# Designing a minibinder for CheW

The target is the purine-binding chemotaxis protein CheW from Soehngenia longivitae.

Target sequence: MVQVIVFSLNNKLFAIPTNKVSEITKSVASIKVPNAPYWVEGLINLRGNVVTLLNLSKILSIDDGLCYNSIIILNYEDDLLGLLVDNVEQVLDIKEERIQILKKEDNQNIMGIIDIDNNIINVLDIEKLIGQIENKA

Starting binder: NLLSKKERDEIERQEVLNRLLKVLNKNIDKMDVSEEEKKNDKKLVKKVMRIVIKYMDPKKYLGMTDKEKKDEVDDFMKKVLEAFRNQ

This is the structural model for those sequences.
């Protein structure tokens, strides 16, 4: 059994494992970082902690989000990162065999697909995704 | 005996960080605030810049004029200090 957080971005469903998530919060205005890549939305202050806010739709090279209502906070290499998304939809407990593994090339950021009630949920390898964008300098 | 490309890139990144921190710390020292507030501002600036440098292209920064560096870095850090200070 694996537990995932399901969220929406431009009417598409994605998921990440809950063990990667520190918390979920409402979107707040960010401070733009000069000369940063375009997928860096900015910095926010979360109760005295500096969080780097990333625009996940731009990282995934998909259409822009619709409302950007939520931020998913992750712990990554002793830093706090925020993923800007439309809405957090639900938490699912699923059997690992329900995740249809995609044997794609190294530059794909989707671990697999979950099909539930005619909804396709794209499971992201968020650590691989972040590692790839941070190595592109 | 020779550094790898990755090691050289990291050295360049740290050099840019150190140069920016020197400029920012001098600007904080000029502020009309207490010495304790200056110390706290320098800590915040260091935290922020260690995060920010991960996403900067150091060669782009090295190619900017001194005026461009000053205008963007000073404005950014003023916004950070105003928004992120405790009260």
């Amino acid at each position: 059994m694996v537990q995932v957080i399901v969220f929406s971005l431009n009417n598409k469903l994605f998921a990440i494992p809950t063990n990667k998530v520190s918390e979920i919060t409402k979107s707040v205005a960010s401070i733009k970082v000069p000369n940063a890549p375009y997928w860096v939305e900015g910095l926010i202050n979360l109760r005295g902690n500096v969080v780097t806010l990333l625009n996940l739709s731009k990282i995934l090279s998909i259409d822009d989000g619709l409302c950007y209502n939520s931020i998913i906070i992750l712990n990554y290499e002793d830093d706090l990162l925020g993923l800007l998304v439309d809405n957090v939809e639900q938490v699912l407990d699923i059997k690992e065999e329900r995740i249809q593994i995609l044997k794609k090339e190294d530059n794909q950021n989707i671990m697999g697909i979950i099909d539930i009630d005619n909804n396709i949920i794209n499971v992201l390898d968020i650590e691989k995704l972040i590692g790839q964008i941070e190595n592109k300098a | 005996n020779l550094l790898s490309k990755k090691e050289r890139d990291e050295i360049e990144r740290q050099e840019v960080l150190n140069r920016l921190l020197k400029v920012l710390n001098k600007n904080i020292d000029k502020m009309d605030v207490s010495e304790e507030e200056k110390k706290n501002d320098k800590k915040l600036v260091k935290k922020v810049m260690r995060i920010v440098i991960k996403y900067m292209d150091p060669k782009k920064y090295l190619g900017m004029t001194d005026k461009e560096k000053k205008d963007e870095v000073d404005d950014f850090m003023k916004k950070v200090l105003e928004a992120f200070r405790n009260q």

All structures and binding outcomes here are predictions, with no affinity measurements behind them.

## 1. What does V48P+F76Y+K79F do?

In the starting binder, V48 rests on target V50, F76 covers target I31, K32, V33, P34 and L43, and K79 grazes target I31. Predicted affinity falls sharply. F79 gains a hold on I31, but Y76 keeps only P34. Proline lacks a backbone hydrogen-bond donor, so P48 may distort helix 2 and shift the interface.

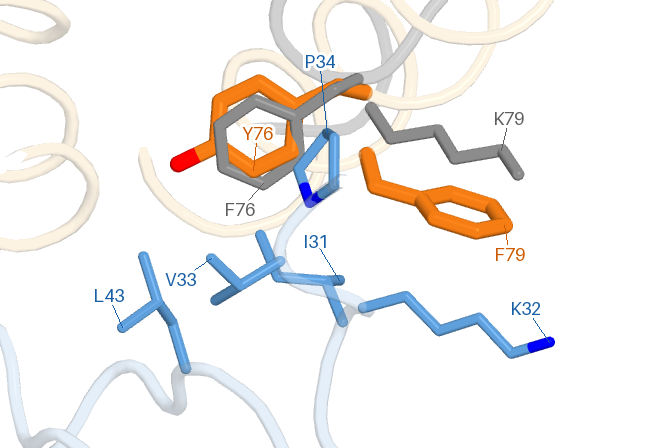
F76Y and K79F near target I31 to P34 and L43, with old side chains gray, new ones orange and target residues blue. These views use one predicted model apiece and draw its polar contacts as dashes; some don't hold up in repeat predictions, and the text doesn't count them.

## 2. How does V52I+Y61W+F76N fare?

Binder V52 meets target V33, Y61 lies against target N35, and F76 covers the target's I31 to P34 stretch. The variant is expected to be a far weaker binder, with no reliable placement on the target. Small, polar asparagine is probably a poor substitute for a ring on this largely hydrophobic surface.

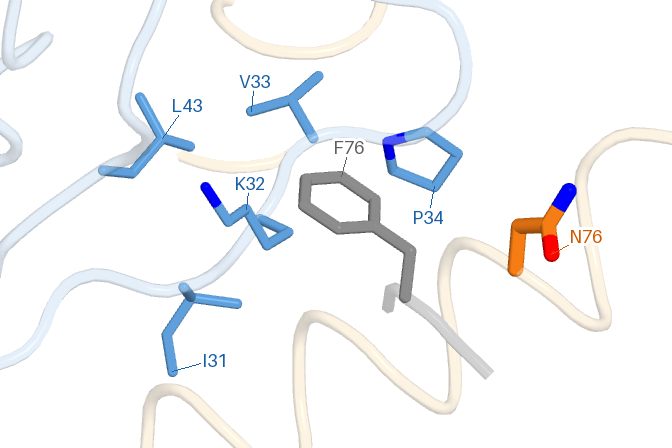
F76N beside target I31 to P34 and L43.

## 3. What happens with L44G+M56G+F84V?

Binder L44 brushes target V50, M56 brushes target P34 and N35, and F84 sits among target I31, L43, I44, N45 and V50. The swaps are predicted to be very damaging, and the binding position becomes uncertain. Flexible glycines may loosen helix 2, while valine lacks phenylalanine's reach.

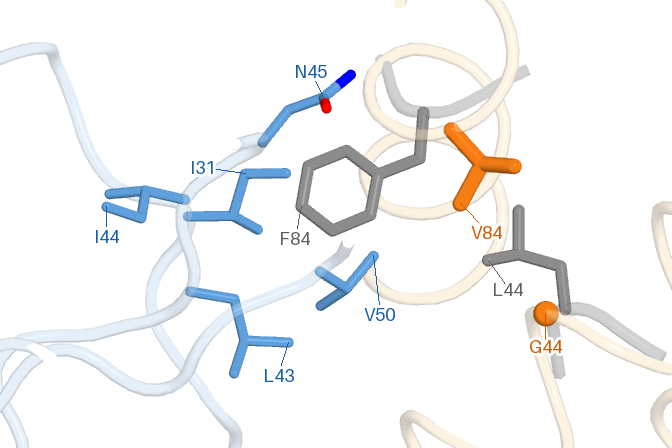
F84V and L44G with target I31, L43, I44, N45 and V50.

## 4. What comes of K54E+Y55W+F84L?

Binder K54 forms a salt bridge with target D79. Y55 lies on target V40, T52 and E134, hydrogen-bonding to the last, and F84 occupies the patch around target L43. Predicted affinity drops steeply, and no dependable pose emerges. Glutamate may be repelled by the acidic residues nearby, though both ring swaps could contribute.

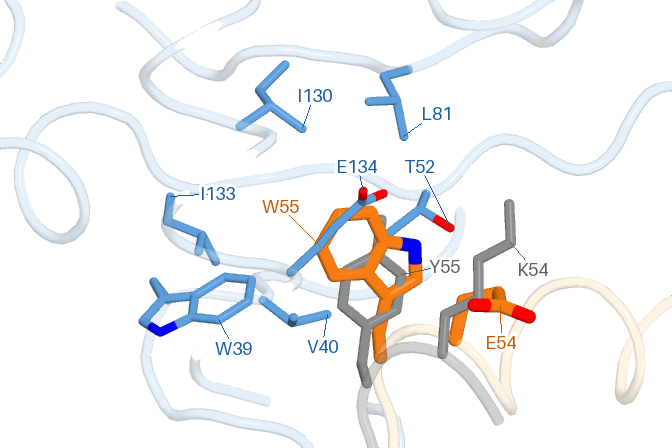
Y55W and K54E near target W39, V40, T52 and E134.

## 5. Where does R13G+V48D+Y61N lead?

Binder R13 skims target A137, V48 touches target V50, and Y61 touches target N35. This design is predicted to bind much more weakly and cannot be placed with confidence. One plausible cost is putting charged aspartate against a hydrophobic valine.

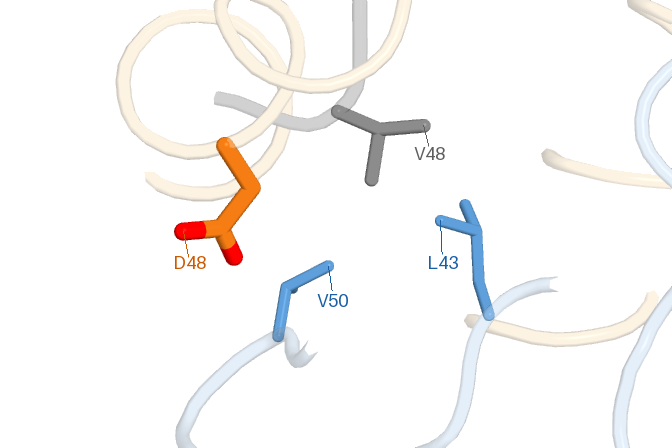
V48D near target L43 and V50, with the variant laid onto the earlier design's pose.

## 6. What about V48F+E72N+A83N?

Binder V48 contacts target V50, E72 hydrogen-bonds to target N35, and A83 lightly touches target I31 and N45. The modelled interface deteriorates. F48 reaches L43 as well as V50, and N83 meets I31, but binder F84 loses L43 and binder K60 loses N35. The shorter N72 makes no hydrogen bond to N35, so a looser grip on that loop may outweigh the gains.

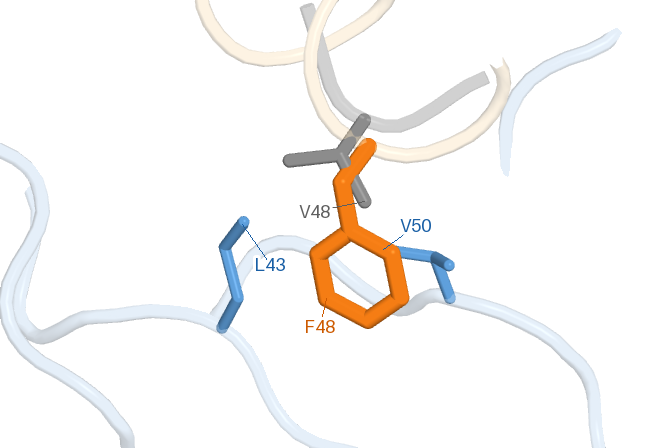
V48F beside target L43 and V50.

## 7. What is the effect of K54Y+Y55H+Y61S?

Binder K54 pairs with target D79, Y55 spans target V40, T52 and E134, and Y61 leans on target N35. A much weaker binder is expected. Y54 and H55 make only glancing contacts, and S61 makes no lasting one. Losing the salt bridge along with the original aromatic packing is the likely cause.

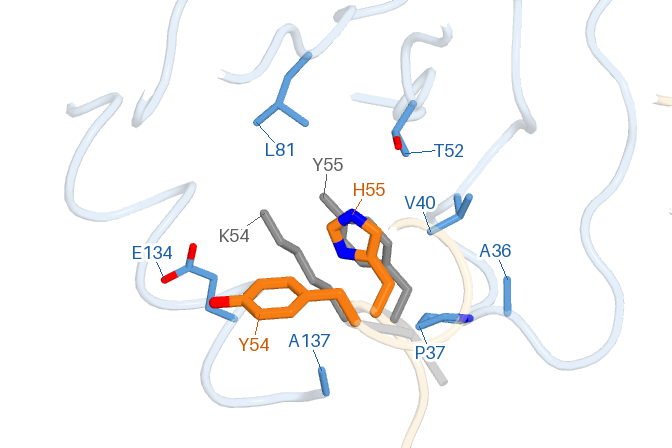
Y55H and K54Y near target P37, V40, T52, E134 and A137.

## 8. How does Y55P+K60H compare?

Binder Y55 supplies packing around target V40 and a hydrogen bond to target E134, while K60 rests against target N35. Predicted affinity falls. H60 keeps N35, and P55 meets target P37 and V40 but not T52 or E134. Proline probably covers too little of this surface and may strain the helix.

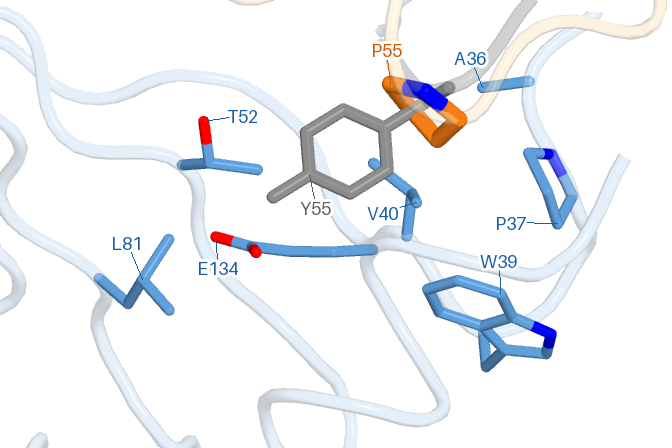
Y55P with target P37, V40, T52 and E134.

## 9. What does I51W+Y55G bring?

Binder I51 sits against target V50, and Y55 against target V40, T52 and E134. The pair is predicted to be severely damaging, leaving the pose in doubt. Glycine removes all the side-chain packing at 55, and tryptophan may be too bulky at 51.

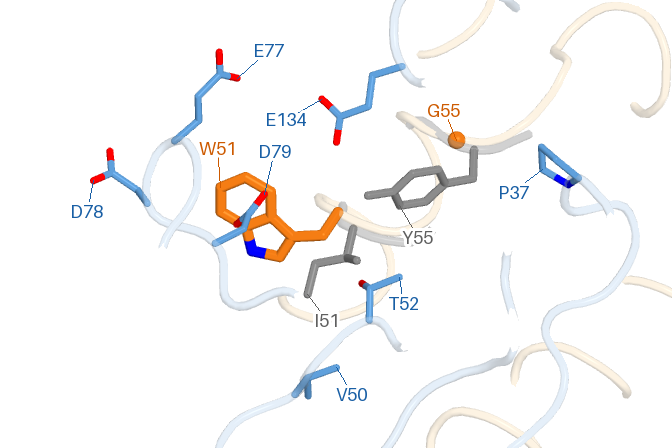
I51W and Y55G near target V50, T52 and E134, with the variant laid onto the earlier design's pose.

## 10. What follows from R13I+V48L?

Binder R13 is at the fringe, just reaching target A137, and V48 meets target V50. The modelled interface deteriorates greatly. I13 makes no steady contact, while L48 keeps V50. New salt bridges join binder R50 to target D79 and binder K54 to target E134, but binder V52 loses target V33 and F84 loses target L43. These mixed changes do not clearly explain so large a drop.

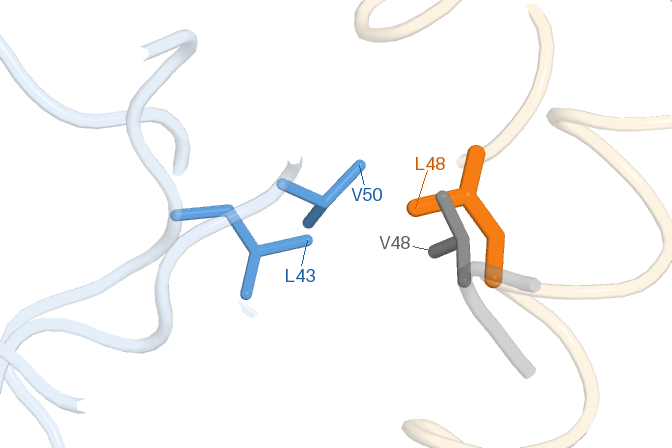
V48L next to target L43 and V50.

## 11. How does Y55R+E72Q+F76Y turn out?

Binder Y55 lies across target V40, T52 and E134, E72 bonds to target N35, and F76 covers target I31 to P34 and L43. The variant is predicted to bind more weakly. R55 forms salt bridges with target D79 and E134, Q72 keeps the N35 bond, and Y76 retains its neighbours except L43. Charge pairing at 55 apparently does not repay the lost hydrophobic packing.

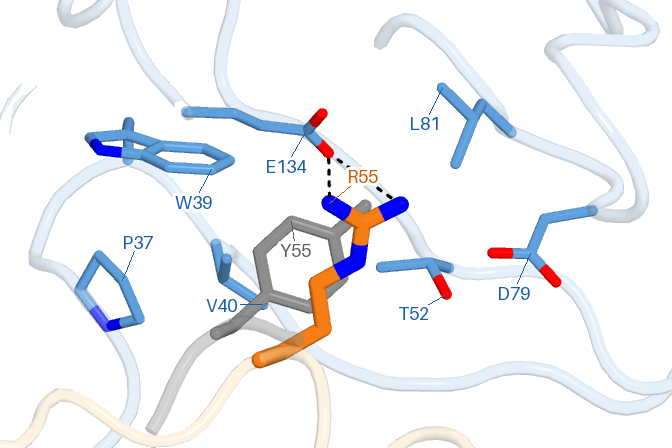
Y55R among target V40, T52, D79 and E134.

## 12. What changes with Y55Q+E72N+A83L?

Binder Y55 rests on the target's V40 and T52 surface, E72 bonds to target N35, and A83 grazes target I31 and N45. Predicted affinity falls a long way. Q55 only skims the target, and N72 again misses the N35 bond. L83 takes up target I31, I44 and N45 while binder F84 loses I31, L43 and I44, suggesting that leucine crowds its neighbour.

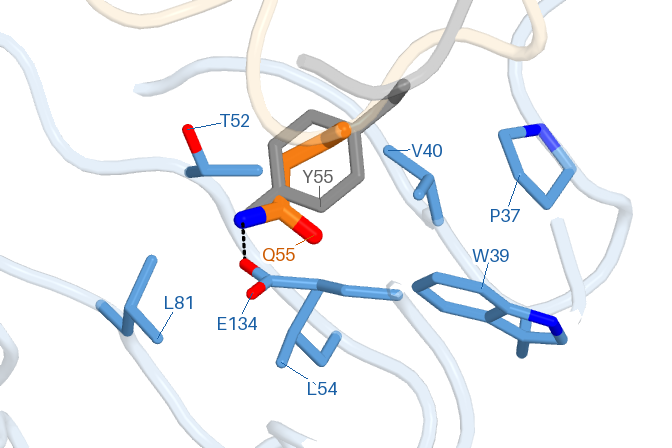
Y55Q near target W39, V40, T52 and E134.

## 13. What results from D57E+F84H?

Binder D57, in a loop, has no steady target partner, whereas F84 lies among target I31, L43, I44, N45 and V50. The swaps are predicted to be highly damaging. E57 just reaches target A137, H84 only brushes N45, and binder K54 trades target D79 for E77. Histidine's smaller, polar ring probably suits this hydrophobic patch poorly.

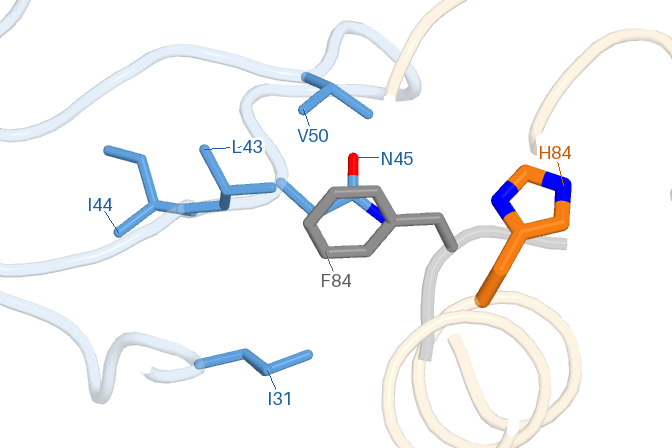
F84H with target I31, L43, I44, N45 and V50.

## 14. How does K60N+F84Q perform?

Binder K60 lies along target N35, and F84 covers the patch between target I31 and V50. This is expected to be a far weaker binder. N60 hardly reaches N35, and Q84 hydrogen-bonds to target N45 but gives up the packing. As with histidine, polarity seems a poor exchange for hydrophobic cover.

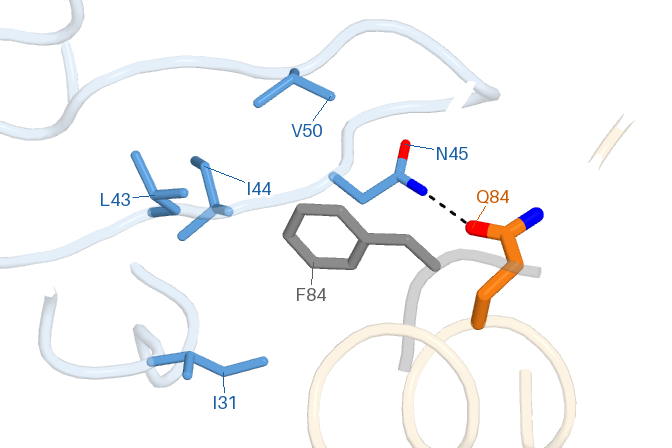
F84Q beside target I31, L43, I44, N45 and V50.

## 15. What does K60W+F76I+F84L change?

Binder K60 touches target N35, while F76 and F84 share target I31 and L43. The design is predicted to bind far more weakly. W60 keeps N35, I76 holds only target P34, and L84 retains target I31, I44 and N45 but loses L43 and V50. Hydrophobicity alone seems insufficient without the breadth of the rings.

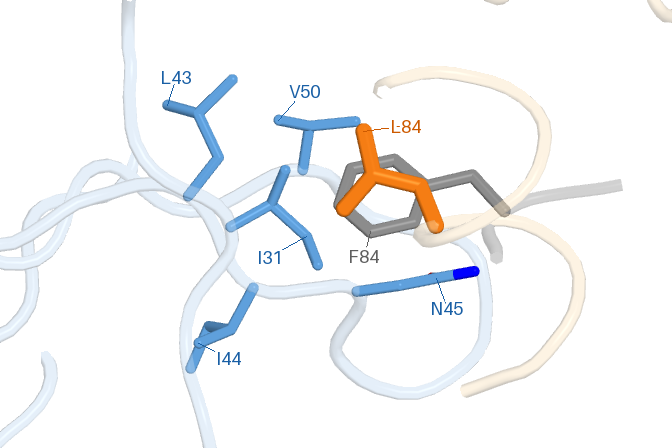
F84L among target I31, L43, I44, N45 and V50.

## 16. What happens with I51A+A83S?

Binder I51 rests on target V50, and A83 lightly touches target I31 and N45. The pair is predicted to be advantageous and replaces the starting design as the running best. A51 only grazes target V50 and T52, and S83 makes a backbone hydrogen bond with N45. Binder V48 gains target L43 and K54 gains a salt bridge to target E134, though F84 loses target I31 and I44. Less bulk at 51 may let the helix settle differently, but neither swap is tested alone.

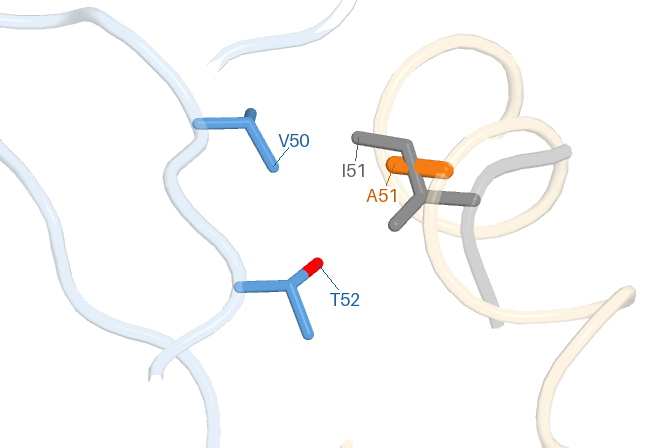
I51A near target V50 and T52.

## 17. How does Y55M+E72L fare?

In the running best, which carries I51A+A83S, Y55 lies on target W39, V40 and T52, and E72 bonds to target N35. Predicted affinity falls heavily. M55 keeps V40 and T52 but exchanges W39 for target V33, and L72 meets target P34. Losing the aromatic ring and the N35 hydrogen bond may both matter.

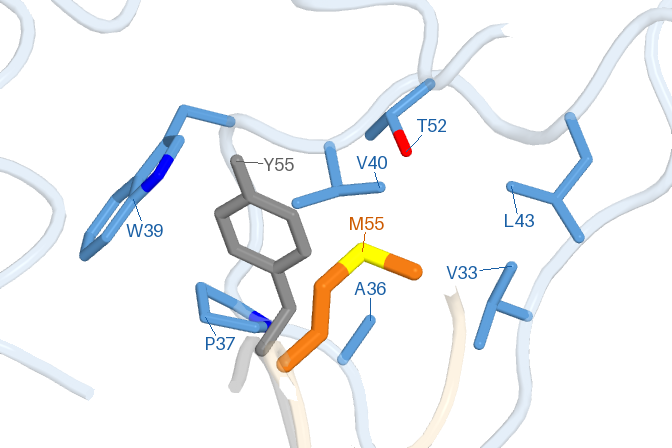
Y55M with target V33, W39, V40 and T52.

## 18. What comes of Q14K+K47R+D57N?

Binder Q14 has no steady target contact, K47 lies against target V50, and D57 brushes target N35. The modelled interface improves, and these swaps join I51A+A83S in the running best. R47 hydrogen-bonds to the backbone of target G48, while binder V48 loses target L43 and V50. K14 and N57 add no contacts. Arginine's bond may help, as may added positive charge facing an acidic target, but their shares cannot be separated.

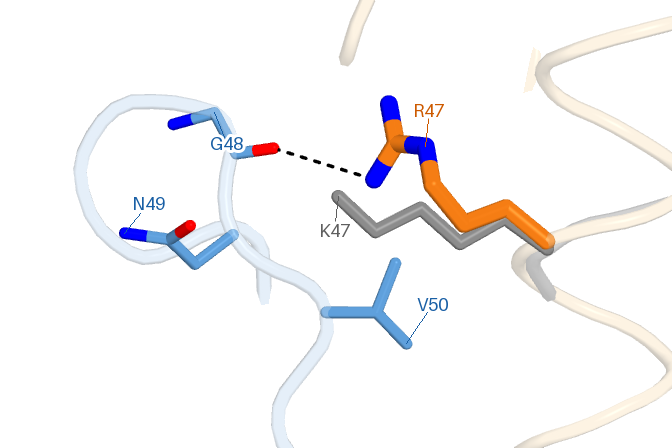
K47R beside target G48, N49 and V50.

## What does this target want from a binder?

The best design overall carries Q14K+K47R+I51A+D57N+A83S. It has a confidently modelled interface and is predicted to bind much more tightly than the start.

Final binder: NLLSKKERDEIERKEVLNRLLKVLNKNIDKMDVSEEEKKNDKKLVKRVMRAVIKYMNPKKYLGMTDKEKKDEVDDFMKKVLESFRNQ

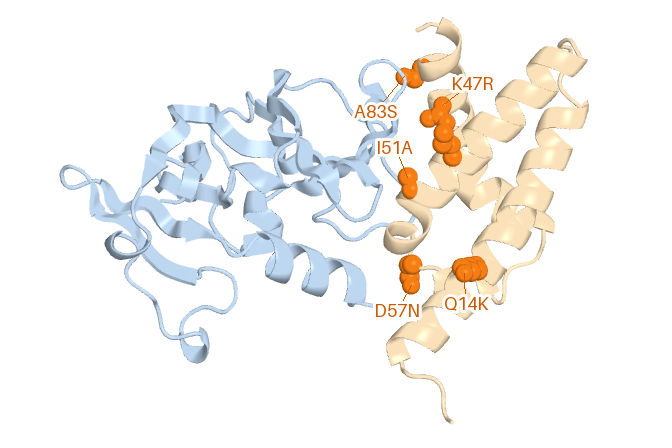
The final complex, with the target pale blue, the binder pale orange and side chains that differ from the start as orange spheres.

The predictions favor an aromatic core on the binder: Y55 on target W39, V40 and T52, F76 on target I31 to P34 and L43, and F84 on target L43, N45 and G48 to V50. Binder V52 and M56 add hydrophobic support at target V33. Every variant replacing one of the three rings is predicted to be weaker, although each also carries other swaps.

Around that core, they favor positive K54 facing target D79 and E134, and K60, Y61 and E72 hydrogen-bonding to target N35. Small residues at binder 51 and 83 and arginine at 47 are favored within the combinations tried.

They disfavor glycine or proline in helix 2, negative charge at binder 48 or 54, and polar or aliphatic replacements for the rings, even where those bring a new salt bridge or hydrogen bond.